# Shaping a helical minibinder against Culicoides CSON015031

We start with a 91-residue minibinder that lays its first and fourth helices against CSON015031, a protein from Culicoides midges. All structures and binding outcomes here come from computation, not from measurement.

Target sequence: MCKKGLDFIKTVANYMMKTDGYDRLMKDVIFTAGGSGHATAELKVASEHLNRGGGLHGGFIATLIDQVTTIGLMTHPKNPSPGVSVDLQVSYLKGAREGDEIIIDAKTLKSGANLAFTVCTLTSKKDGSIIAQGNHTKFVGQGAPKAKDA

Starting design: SDSDVEEEIEELMDIVVKILARMAESDNPKEKLDEIFKEVKEELSEDQKELHKLLDKLSKALKRKGKSPGIMIWIILELLAKAIRKIRKRN

On the binder's first helix, M13, V17, L20, M23 and A24 line up along target helix residues F8, T11 and Y15, while D14 forms a salt bridge with target K4. On the fourth helix, I73 meets target V12 and Y15, and L77 meets target M74 and P82. Farther along, the binder's A81, I84, R85 and R88 follow the target loop from P77 to P80.

Each trial is compared with the current lead, the best design up to that point.

## A to T at position 81

The binder's A81 rests against target P80. What happens when threonine takes its place?

The predicted loss is large, and the binder no longer docks in a reliable way. Threonine adds a branch and a hydroxyl, for which there may be no room so close to the proline ring.

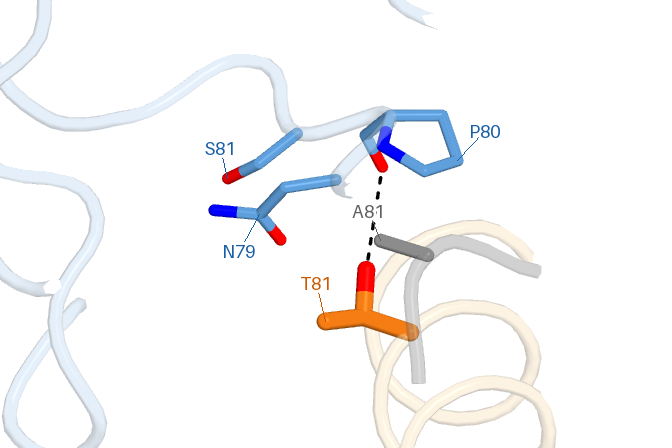
Binder A to T at position 81 near target N79, P80 and S81, with the old side chain gray, the new one orange and target residues blue. The close-ups each come from a single predicted structure, whose polar contacts are dashed; the discussion ignores those that don't recur across predictions.

## S to W at position 26

Binder S26, in a loop, has a backbone hydrogen bond with target K18. How does tryptophan fare here?

This variant is predicted to bind more weakly. W26 finds no lasting contact, and the backbone hydrogen bond between binder P69 and target Y15 also disappears. The bulky ring may unsettle this end of the interface.

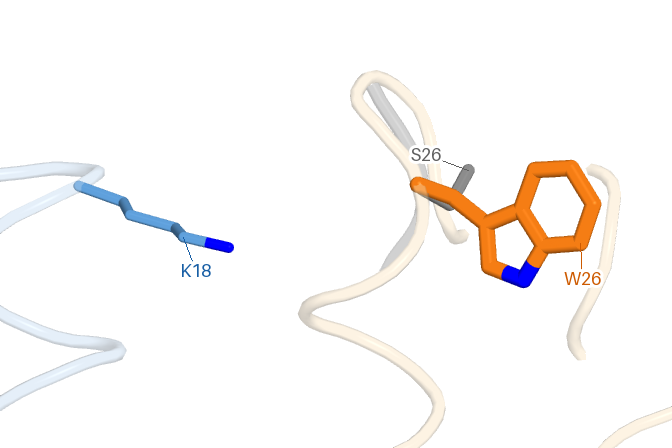
Binder S to W at position 26, with target K18.

## A to Y at position 81

Back at the binder alanine that touches target P80, what does a tyrosine do?

Predicted affinity decreases sharply, and the placement of the binder becomes uncertain. A ring can stack on proline, but it needs space, which this spot appears to lack.

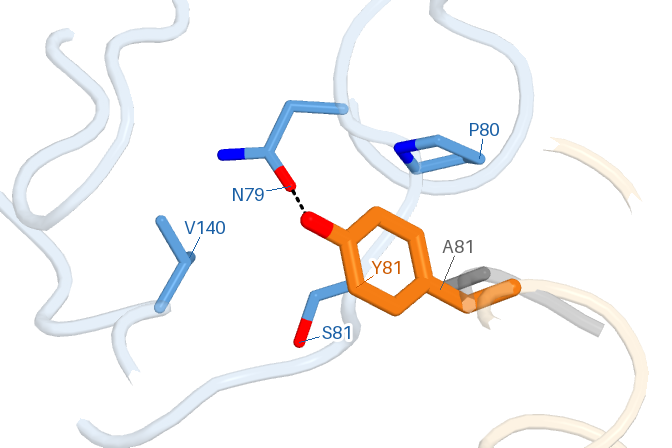
Binder A to Y at position 81, with target N79, P80, S81 and V140.

## M to Q at position 23 and R to N at position 88

Binder M23 lies against target Y15, while R88 touches target K78 and hydrogen-bonds to the backbone of P77. What follows from changing both?

The pair is computed to be strongly unfavorable, with no dependable docking. Glutamine is more polar than methionine, and asparagine has less reach than arginine. Either or both could be responsible.

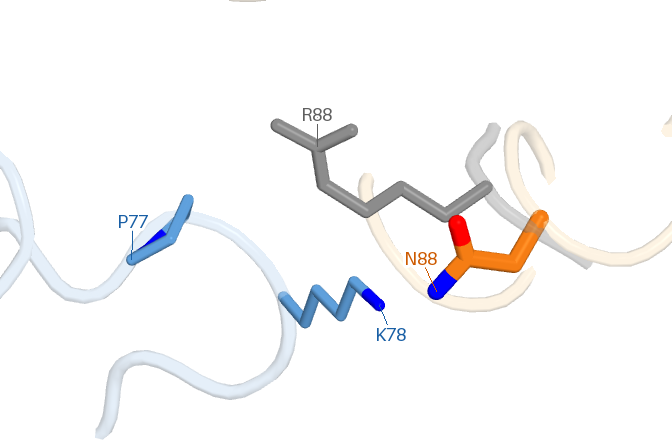
Binder R to N at position 88 near target P77 and K78, with the variant overlaid on the earlier pose.

## E to M at position 25 and I to Q at position 73

Binder E25 only grazes target K18, whereas I73 sits against target V12 and Y15. How does this double mutation compare?

It ranks far worse, and the prediction cannot settle on a bound arrangement. Putting a polar amide into a hydrophobic contact is the likelier cause, though neither mutation is tried alone.

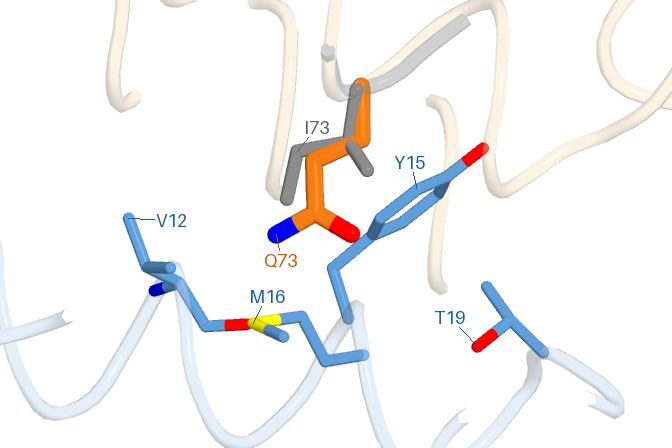
Binder I to Q at position 73 near target V12, Y15, M16 and T19, with the variant overlaid on the earlier pose.

## R to Y at position 88

Binder R88 contacts target K78 and the backbone of P77. What comes of exchanging its charge for an aromatic ring?

The result is a predicted gain, and this variant becomes the current lead. Y88 gives up the hydrogen bond but stays against K78, and binder W74 now reaches target P145. The ring probably offers lysine's hydrocarbon stem a broad surface without putting like charges together.

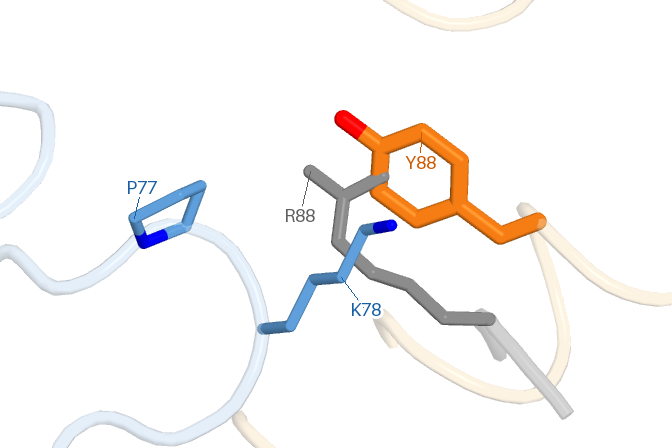
Binder R to Y at position 88, with target P77 and K78.

## R to Q at position 85

In the current lead, binder R85 just brushes target K78 and N79. How does neutral glutamine compare?

Predicted affinity decreases, so arginine stays. Q85 does form a hydrogen bond with target N79, which leaves the loss unexplained by its contacts.

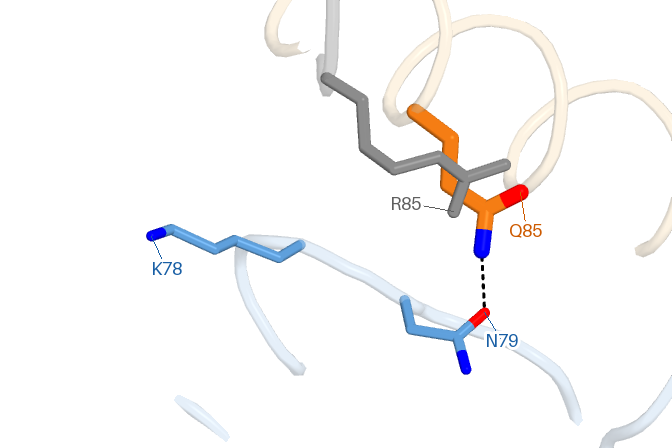
Binder R to Q at position 85, with target K78 and N79.

## M to Y at position 13 and K to R at position 82

Binder M13 leans on target F8, and K82 has no consistent partner on the target. What do these mutations do together?

The variant is predicted to bind more tightly, and both are carried forward. Y13 keeps the F8 contact and adds a hydrogen bond to the backbone of target M74, while R82 touches target K146. Binder R85 settles against target N79 and bonds to the P80 backbone, though I73 leaves target V12. Tyrosine's ring and hydroxyl seem well matched to this spot, but the credit cannot be divided between the mutations.

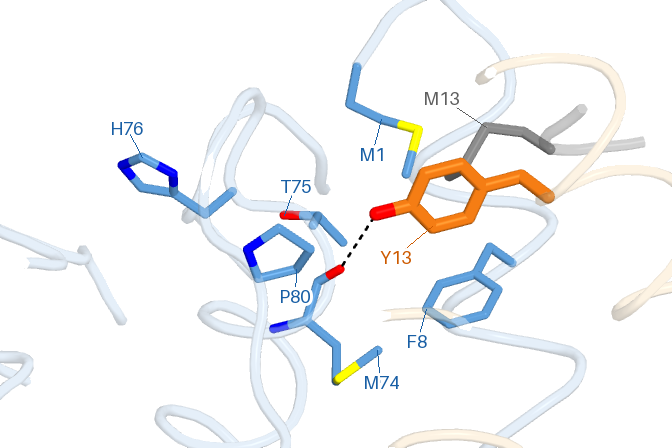
Binder M to Y at position 13, with target residues including F8, M74, T75 and H76.

## D to E at position 2

Binder D2 makes no regular contact with the target. Does a longer acidic side chain matter?

Predicted affinity is essentially unchanged, and D2 stays. Glutamate keeps the same charge and likewise finds no partner.

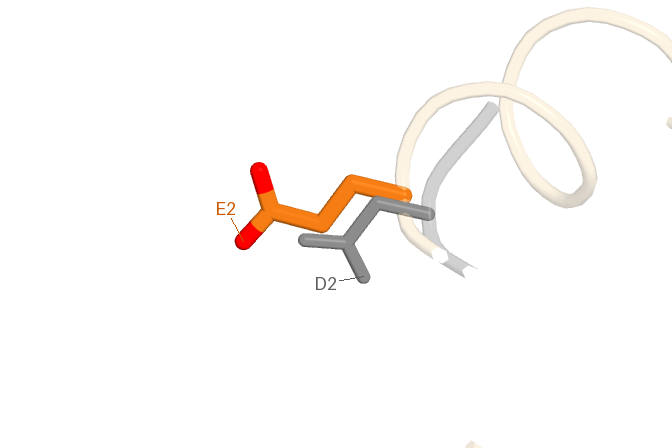
Binder D to E at position 2, with no target residue near enough to draw.

## A to V at position 81

Binder A81 still sits on target P80. What about valine, which is purely hydrophobic?

A large predicted loss follows. V81 touches target P80 and S81, but binder L77 loses target P82, and R85 trades its packing on target N79 and its bond to P80 for a hydrogen bond with N79. With threonine, tyrosine and valine all ranking far worse, size looks like the shared problem: extra bulk probably pushes helix and loop out of alignment.

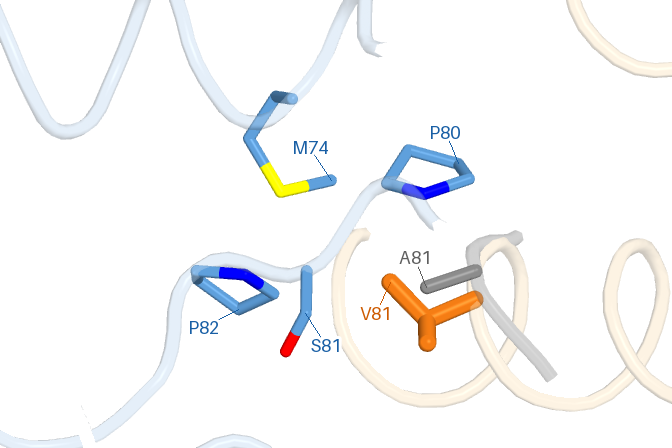
Binder A to V at position 81, with target M74, P80, S81 and P82.

## L to R at position 20

Binder L20 nestles among target T11, V12 and Y15. What is the effect of arginine?

The mutation is computed to be highly unfavorable, leaving no trustworthy model of the complex. Burying a charge in this largely nonpolar patch would probably cost it its contact with water and offer little in return.

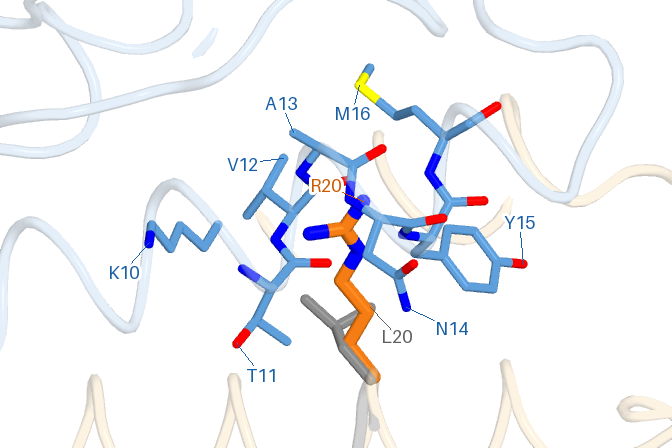
Binder L to R at position 20 near target T11, V12 and Y15, with the variant overlaid on the earlier pose.

## L to M at position 77

Binder L77 touches target F8, M74 and P82. Does an unbranched hydrophobic side chain make a difference?

Predicted affinity increases, and M77 joins the current lead. It keeps the same partners, while binder I73 regains target V12 and W74 picks up target T70 and M74. Binder L80 lets go of target F8, and R85 loses its N79 packing and P80 bond. Methionine's flexibility may let its neighbors seat more closely.

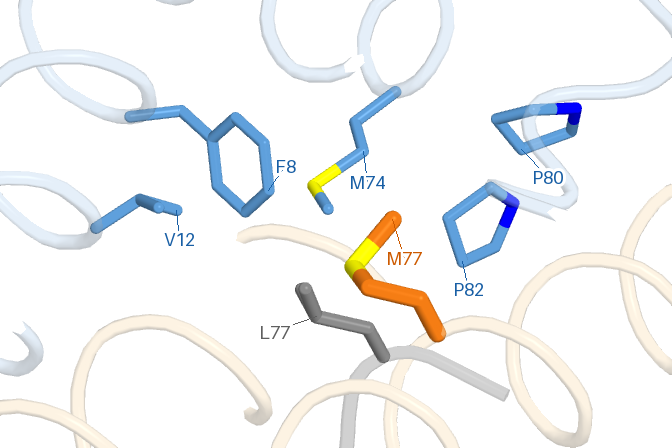
Binder L to M at position 77, with target F8, V12, M74, P80 and P82.

## I to Q at position 84

Binder I84 lies across target K78 and P80. How does glutamine do at this loop?

It is predicted to bind much more weakly. Q84 keeps P80 and bonds to the backbone of target P77, but no longer packs against K78. Binder W74 also loses target T70, M74 and a hydrogen bond to the G83 backbone. The new bond apparently cannot replace isoleucine's nonpolar fit.

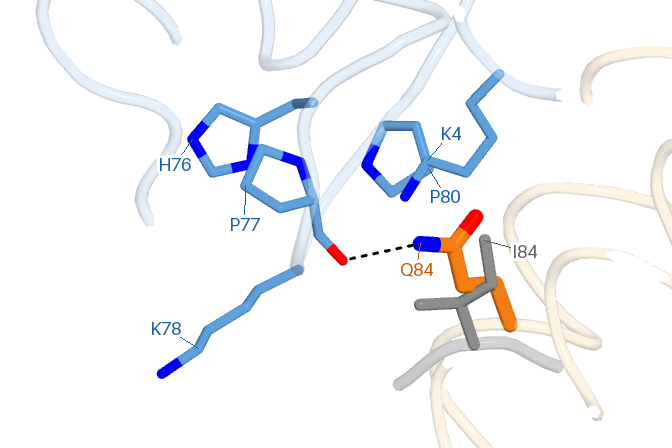
Binder I to Q at position 84, with target residues including P77, K78 and P80.

## A to S at position 21

Binder A21 is only just in reach of target T11. What does adding a hydroxyl do?

The variant ranks about the same, so alanine remains. Serine makes the same glancing contact, suggesting that little depends on this small change.

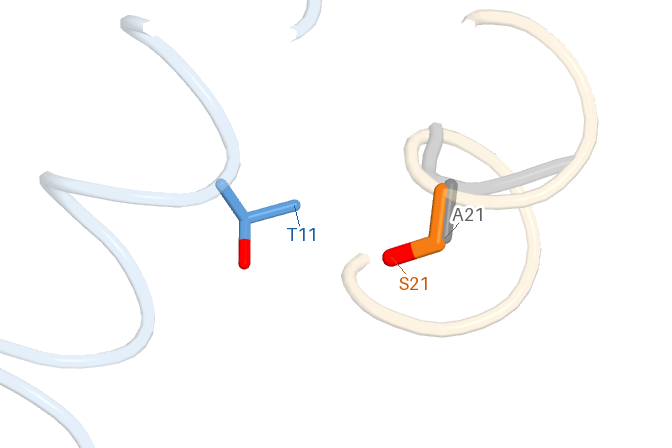
Binder A to S at position 21, with target T11.

## P to R at position 69

Binder P69 touches target T19 and has a backbone hydrogen bond with Y15. What happens with arginine?

There is no clear predicted gain or loss, and proline is kept. R69 preserves the bond and spreads over target Y15, K18 and T19, while binder A24 forms a backbone hydrogen bond with K18. Binder W74, however, loses target T70 and M74, so the changes may cancel.

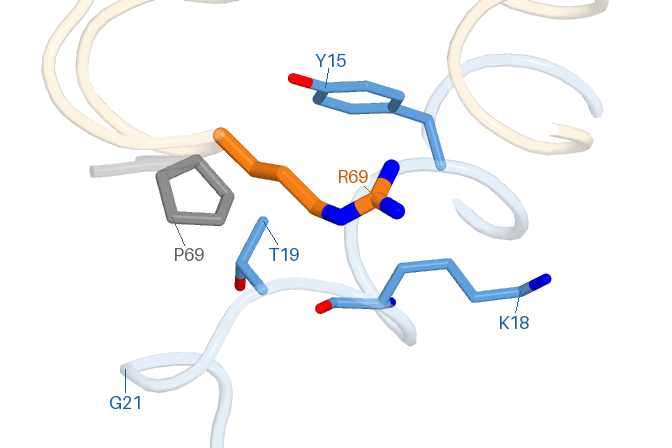
Binder P to R at position 69, with target Y15, K18, T19 and G21.

## What the target wants from a binder

The best design carries M to Y at position 13, L to M at position 77, K to R at position 82 and R to Y at position 88. It ranks far better than the start, and its interface is predicted with confidence.

Final design: SDSDVEEEIEELYDIVVKILARMAESDNPKEKLDEIFKEVKEELSEDQKELHKLLDKLSKALKRKGKSPGIMIWIIMELLARAIRKIYKRN

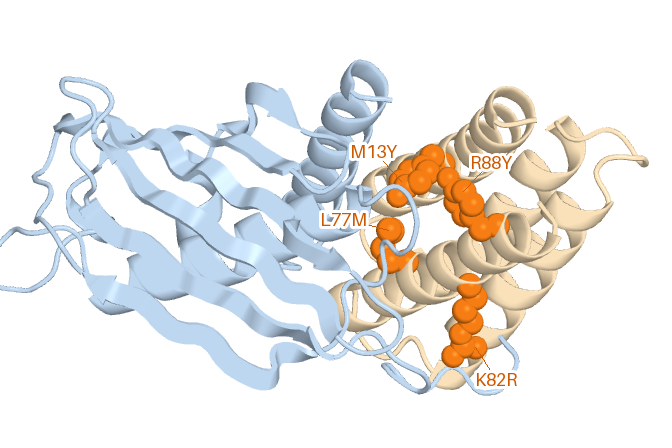
The final complex, with the target pale blue, the binder pale orange and the side chains that differ from the start as orange spheres.

The predictions favor a hydrophobic face against target F8, T11, V12 and Y15, supplied by binder V17, L20, M23 and I73. Flexible M77 spans target F8, M74 and P82, with the large ring of binder W74 alongside. Binder Y13 combines packing with a hydrogen bond, although its benefit is seen only together with R82, which has no steady contact in the final model. At the rim, the acidic binder residues E10 and D14 pair with target K4.

Along the target's K78 to P80 loop, the predictions favor small alanine at binder position 81, nonpolar isoleucine at 84, arginine over glutamine at 85 and an aromatic ring at 88. They argue against extra bulk at 81, tryptophan at 26, charge at 20, and polar replacements at 84 and probably 73. An added hydrogen bond or contact is not enough in itself: the designs that rank best preserve the close nonpolar fit around it.